Q: How can a minibinder grip a mostly helical surface that mixes oily side chains with polar and charged ones? The target is a CopG family ribbon-helix-helix protein from the DPANN group.

Target: MTVTVGARIPDQLLKDVEYLAKENHTDKSKVIRELLVDAVKARMVDNALEKYAKHEVSLGRAAELANMPLSDFMIVAAQSKKVMHVSLESLETDMKAAK

Starting binder: SFIEELKEEALRLLEEGLEVVKNSSIDEELKEALINLFNFQISDVKYSGDSGKSKDEIIELLKDAKLMAEIIIENYKKQQ

Co-folded model of the target and the binder:
Amino acid sequence: MTVTVGARIPDQLLKDVEYLAKENHTDKSKVIRELLVDAVKARMVDNALEKYAKHEVSLGRAAELANMPLSDFMIVAAQSKKVMHVSLESLETDMKAAK
Amino acid sequence: SFIEELKEEALRLLEEGLEVVKNSSIDEELKEALINLFNFQISDVKYSGDSGKSKDEIIELLKDAKLMAEIIIENYKKQQ
Repeated sequence: MTVTVGARIPDQLLKDVEYLAKENHTDKSKVIRELLVDAVKARMVDNALEKYAKHEVSLGRAAELANMPLSDFMIVAAQSKKVMHVSLESLETDMKAAK
Repeated sequence: SFIEELKEEALRLLEEGLEVVKNSSIDEELKEALINLFNFQISDVKYSGDSGKSKDEIIELLKDAKLMAEIIIENYKKQQ
């Protein structure tokens, strides 16, 4: 099931979308739809990583929020600067508290 | 108790999975990243009781940690 949503966009963005449609031998609607899907997916992954790094959700729950199998999400999480940066800060705090 | 037993099992699997990653032939950058992820999970499991999480949340965390470890062990241990 699909729906129609309207949004006003800058003229230059429309020109860029038209350029991409021509280059890919497709139409503007398909370009917009695919770009929107990609952008939303990327944001869902980023939000899940942030929640996981903050210990708000388990790794498996974060994978569900990102709409990814756990096997894929664990690699994404391992390589994420969000998780590694927060993990290092948490470890340093724990080490200081242990003294 | 059930939660303490689940916690001990999760830690056992995480330590095994960590050793499998360390001994694997995967890319060194990915290896280091996975080692860091395993240490993050080990810390989460060890301190789960002090986190303010409900019992159900702790059980979910422990089961997910076990599953992560099991996936890694299955994927990389059979290299040897």

A: It has to bury nonpolar surface while giving polar groups partners in place of water. All structures and binding effects here are predictions, not experimental findings.

Q: The starting binder has no reliable placement on the target, so its L37, in helix 2, has no assignable contacts. Is L37Q likely to gain or lose affinity?

A: Likely to lose it, so leucine stays. The variant cannot be placed either, leaving no contacts to explain the loss.

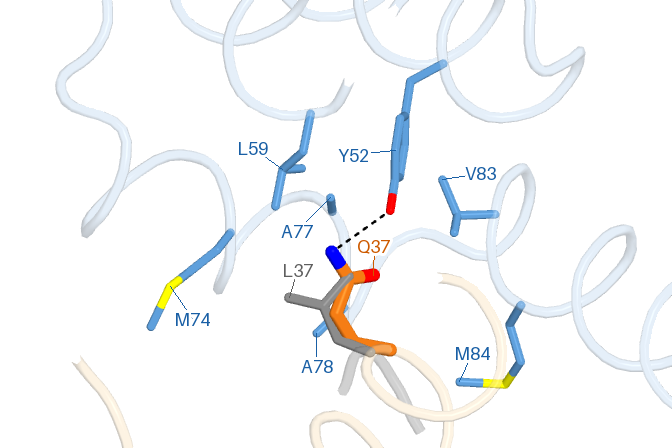
Binder L37Q, old side chain gray and new orange, with target Y52, M74, A77 and A78 in blue. Throughout, dashed lines are the polar contacts of just the one model drawn; the text counts only contacts that most of the models share.

Q: Binder Q41, also in helix 2, likewise lacks defined contacts. Does Q41E tighten or loosen the modelled complex?

A: It tightens it and becomes the working design. Binder E41 hydrogen-bonds to target Y52, plausibly because a carboxylate accepts a bond from the tyrosine hydroxyl more strongly than an amide does.

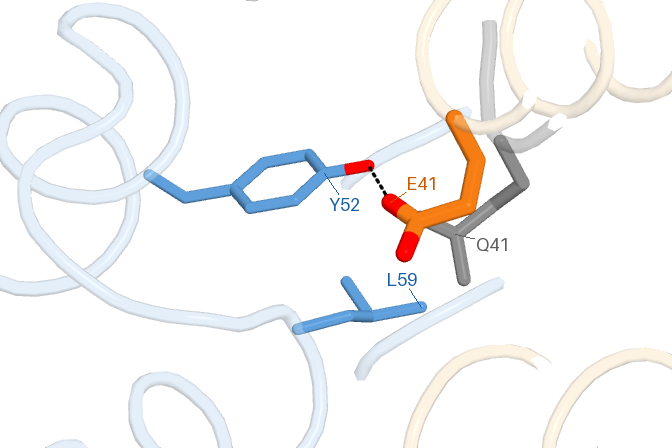
Binder Q41E with target Y52 and L59.

Q: Binder A33 and L34 rest against target A78, while D64, in helix 3, hydrogen-bonds to target S58 and the G60 backbone. How does A33M/L34Y/D64N compare with the working design?

A: Its predicted affinity falls far short, and its placement becomes uncertain. Larger side chains may crowd target A78, but no single replacement can be blamed.

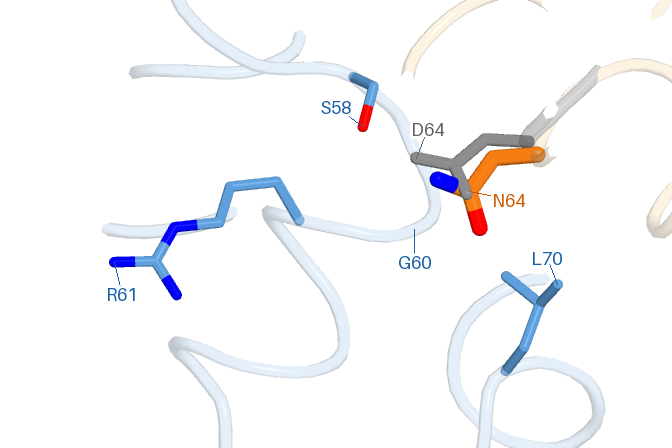
Binder D64N with target S58, G60, R61 and L70.

Q: Binder N75, in helix 3, has no lasting target contact. Is N75R likely to gain or lose affinity?

A: Likely to gain, and it is carried forward. Arginine's longer reach may help, as it grazes target S71, M74 and I75. Binder E41 also settles against target Y52, while binder L34 leaves target A78.

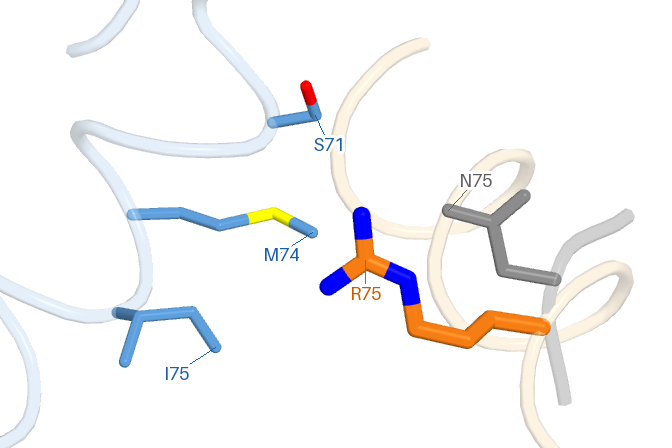
Binder N75R with target S71, M74 and I75.

Q: Binder D44, in helix 2, lies against target H55 and hydrogen-bonds to it. Does D44E tighten or loosen the complex?

A: Neither; modelled binding is about the same, and aspartate stays. Glutamate keeps both interactions, suggesting either length serves, and binder F40 adds contact with target S87.

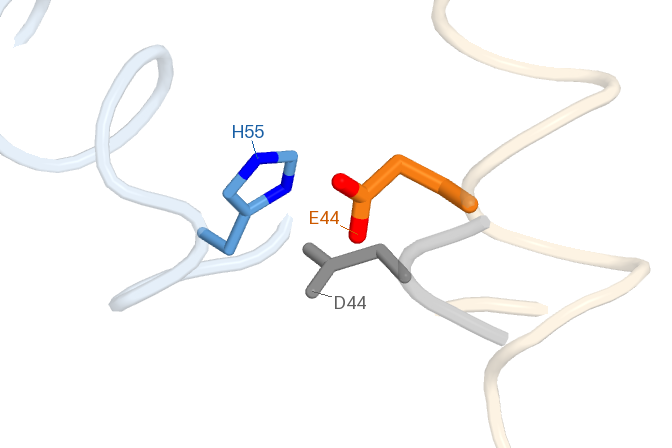
Binder D44E with target H55.

Q: Binder N36, E41, L67 and I72 meet target S87, Y52, L70 and M74, respectively. How does N36Q/E41D/L67V/I72L compare?

A: It is predicted to bind far worse, with no dependable placement. The shorter aspartate might not reach target Y52, though the other replacements could contribute.

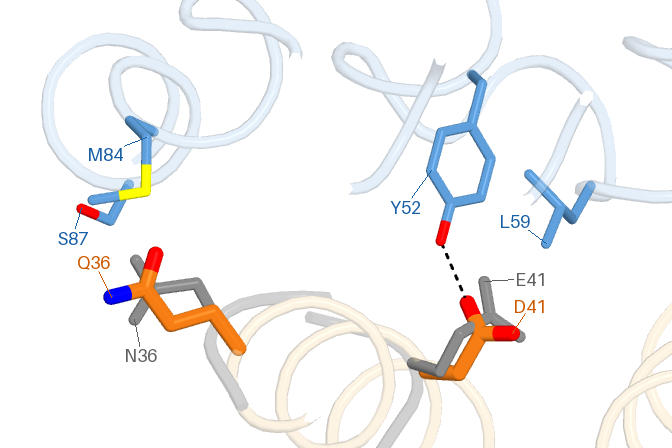
Binder N36Q/E41D with target Y52, L59, M84 and S87.

Q: Binder E41 both touches and hydrogen-bonds to target Y52. Is E41Y alone likely to gain or lose affinity?

A: Likely to lose a great deal, and no clear binding arrangement remains. A bulky, neutral ring probably cannot reproduce glutamate's fit and hydrogen bond.

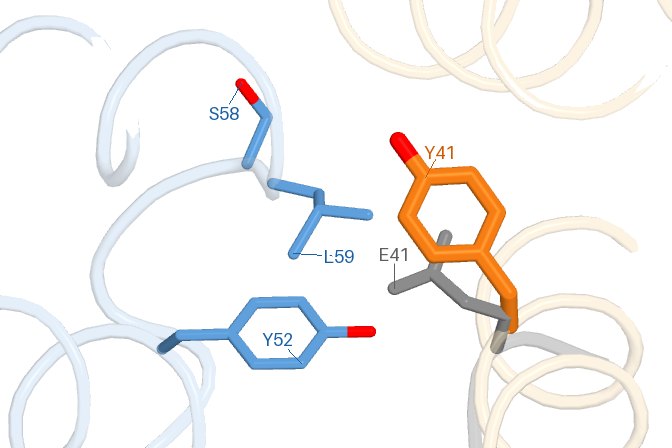
Binder E41Y with target Y52, S58 and L59.

Q: Binder E32 in helix 2 and G49 in a loop lack steady contacts, while M68 in helix 3 touches target L59. Does E32Q/G49L/M68F tighten or loosen the modelled complex?

A: It tightens it, and all three are kept. Binder F68 spans target L59 and M74, while binder Q32 and L49 remain unengaged. Binder E41 gains target L59, and binder L30 shifts from target I75 to Q79. The ring may fill a hydrophobic gap, but its effect is not isolated.

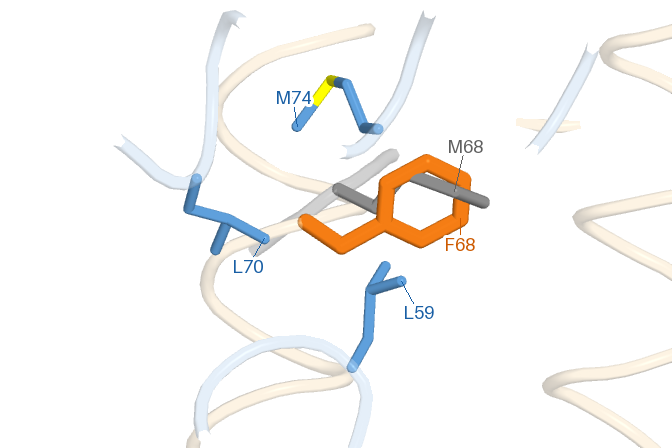
Binder M68F with target L59, L70 and M74.

Q: Binder A33 touches target A78, binder D64 bonds to target S58 and G60, and binder L67 meets target L70. Binder S43 has no steady partner. How does A33Q/S43R/D64S/L67E compare?

A: It outperforms the working design in predicted affinity and replaces it. Binder R43 forms a salt bridge with target D94, and binder Q33 reaches target A78 and Q79. Binder S64 and E67 retain the target's G60 backbone and L70, respectively, while binder E60 now bonds to target S58. The new charge pair may help, though credit belongs to the group.

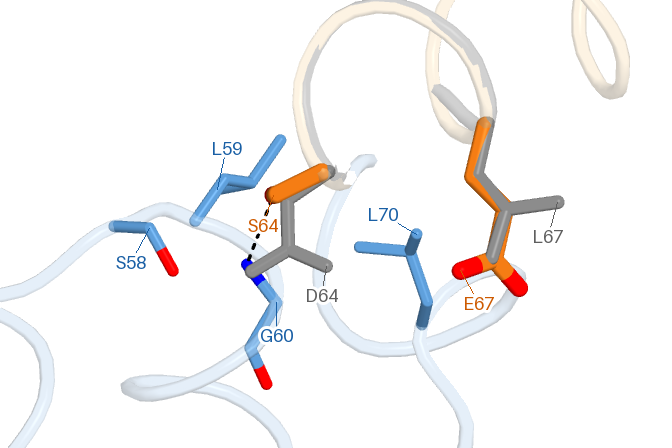
Binder D64S/L67E with target S58, G60 and L70, the old binder laid onto the new pose.

Q: Binder F40, in helix 2, nestles among target Y52, A53, H55, V83 and S87. Is F40L likely to gain or lose affinity?

A: Likely neither, and phenylalanine stays. Leucine retains only target S87, while binder L37 and E41 lose packing against target A77 and Y52, respectively. The contacts do not explain why this costs so little.

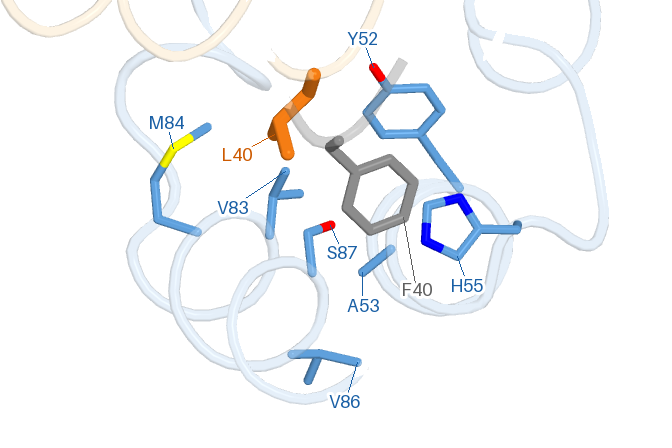
Binder F40L with target Y52, A53, H55, V83 and S87.

Q: Binder Q33 touches target A78 and Q79, while binder E41, R43 and R75 bond to target Y52, D94 and the S71 backbone, respectively. Does Q33H/E41K/R43F/R75T tighten or loosen the modelled complex?

A: It loosens it greatly, leaving no trustworthy placement. Reversing the charge at binder position 41 and removing both arginines probably disrupts several polar links together.

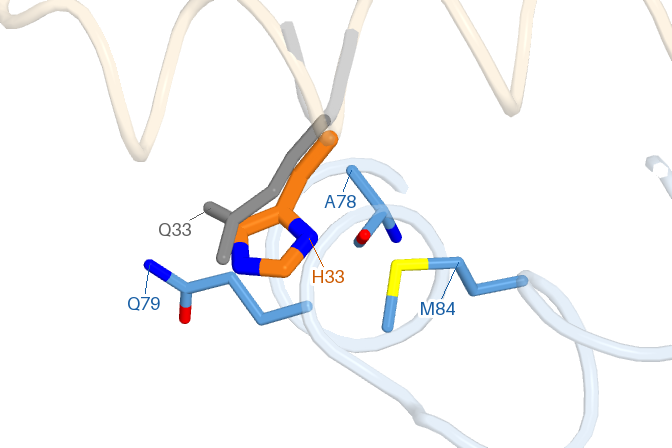
Binder Q33H with target A78, Q79 and M84, the variant laid onto the earlier design's pose.

Q: Binder K46, in helix 2, has no persistent target partner. How does K46E compare?

A: It closely matches the working design in predicted affinity and is not kept. Glutamate finds no partner either, which may explain why charge matters little here.

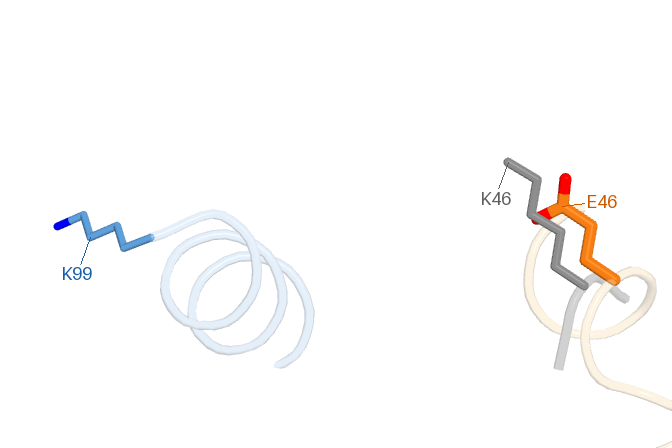
Binder K46E with target K99.

Q: Binder E67, in helix 3, leans on target L70. Is E67I likely to gain or lose affinity?

A: Predicted affinity holds, and glutamate stays. Isoleucine touches the same leucine, so glutamate's carbon stem may already supply enough packing.

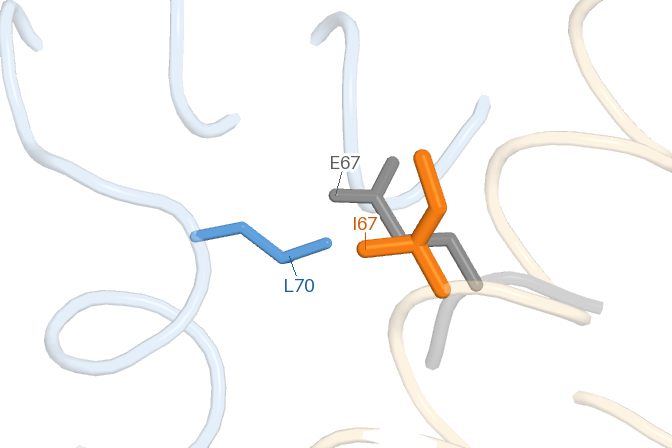
Binder E67I with target L70.

Q: Binder L34, in helix 2, currently touches target A78. Does L34F tighten or loosen the complex?

A: Neither in the model, so leucine stays. The ring also meets only target A78, and its extra bulk apparently adds little.

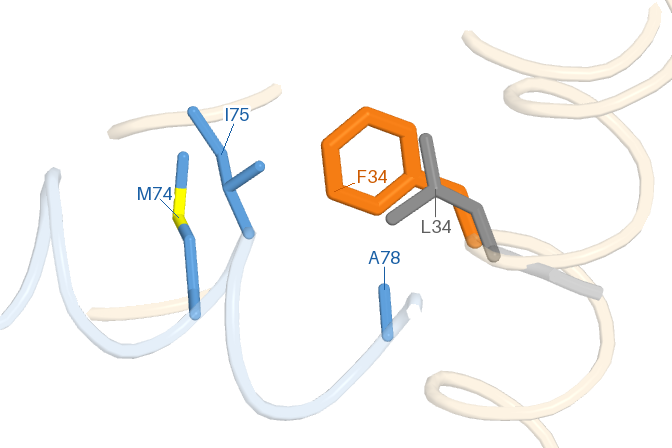
Binder L34F with target M74, I75 and A78.

Q: Binder loop residue K53 hydrogen-bonds to the backbone of target H55. How does K53N compare?

A: Predicted affinity is about equal, and lysine stays. The bond disappears, as does binder L34's contact with target A78. That loop bond may be worth little more than one to water.

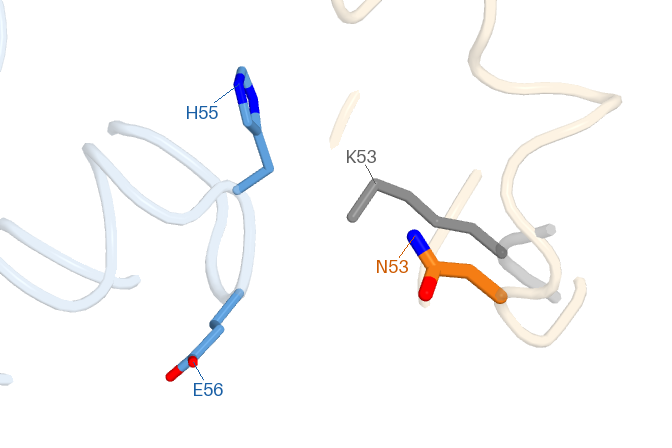
Binder K53N with target H55 and E56.

Q: Binder L37 sits among target Y52, M74, A77 and A78. Binder F40 and E41 also meet target Y52, and binder I72 touches target M74. Is L37E/F40L/E41D/I72V likely to gain or lose affinity?

A: Likely to lose heavily, with no reliable placement. Since F40L alone is tolerated, suspicion falls on burying a charge at binder position 37 or shortening the acid at 41, although I72V or the combination could matter.

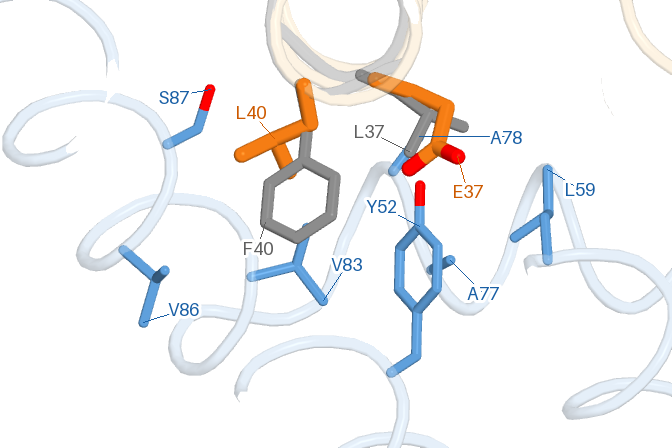
Binder L37E/F40L with target Y52, A77, A78 and V83, the variant laid onto the earlier design's pose.

Q: Binder S64, in helix 3, hydrogen-bonds to the target's G60 backbone. Does S64A tighten or loosen the complex?

A: Modelled binding hardly changes, so serine stays. Alanine just brushes target G60 and L70, and binder I71 loses target L70. A new bond from binder E60 to the target's R61 backbone may compensate.

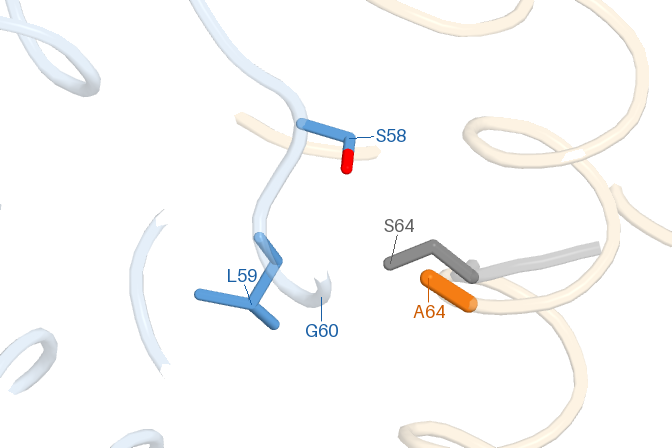
Binder S64A with target S58, L59 and G60.

Q: Binder F40 covers the patch around target Y52 and V83, while binder E41, E60 and S64 bond to target Y52, S58 and G60, respectively. How does F40Q/E41M/E60H/S64A compare?

A: It falls far short in predicted affinity and cannot be placed with confidence. S64A alone is tolerated, so losing the acids or making binder position 40 polar seems the likelier cause.

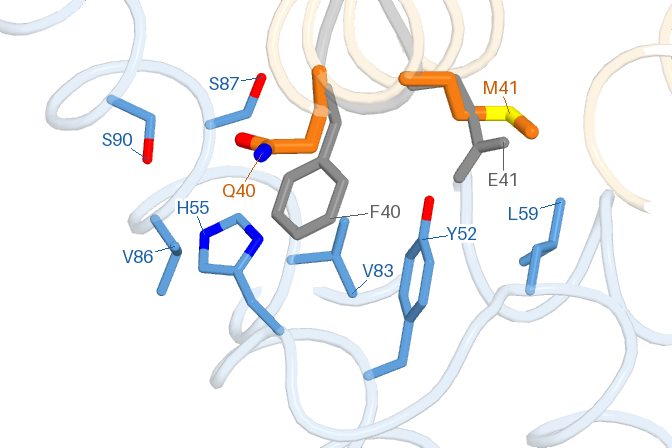
Binder F40Q/E41M with target Y52, H55, L59 and V83, the variant laid onto the earlier design's pose.

Q: Which design comes out best overall?

A: The one carrying E32Q/A33Q/Q41E/S43R/G49L/D64S/L67E/M68F/N75R. It is predicted to bind far better than the start, through a confidently modelled interface.

Final binder: SFIEELKEEALRLLEEGLEVVKNSSIDEELKQQLINLFNFEIRDVKYSLDSGKSKDEIIELLKSAKEFAEIIIERYKKQQ

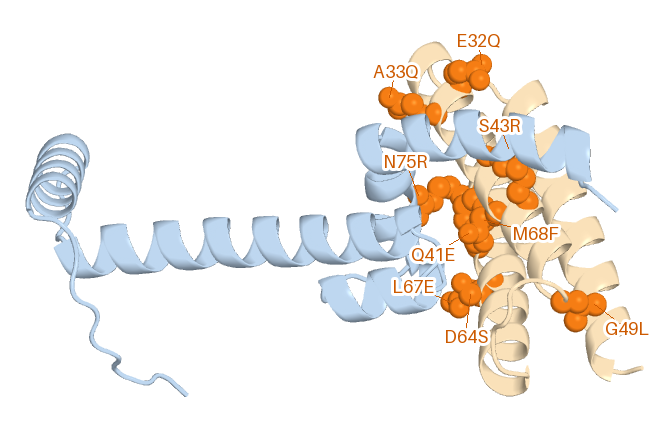
The final complex, target pale blue and binder pale orange, with side chains that differ from the start as orange spheres.

Q: What does this target want from a binder?

A: Most clearly, the predictions favor glutamate at binder position 41, hydrogen-bonded to target Y52. Beside it on helix 2, they favor nonpolar side chains: leucine at 37 and phenylalanine or leucine at 40. On helix 3, binder F68, I71 and I72 cover target L59, L70 and M74, and binder R75 reaches the target's S71 backbone. Binder R43 pairs with target D94, though it and binder F68 are supported only as parts of combined replacements.

Binder positions 34, 44, 46, 53, 64 and 67 each tolerate the single replacement tried. The predictions argue against a polar or charged residue at binder position 37, against giving up glutamate at 41, and against removing several polar links at once.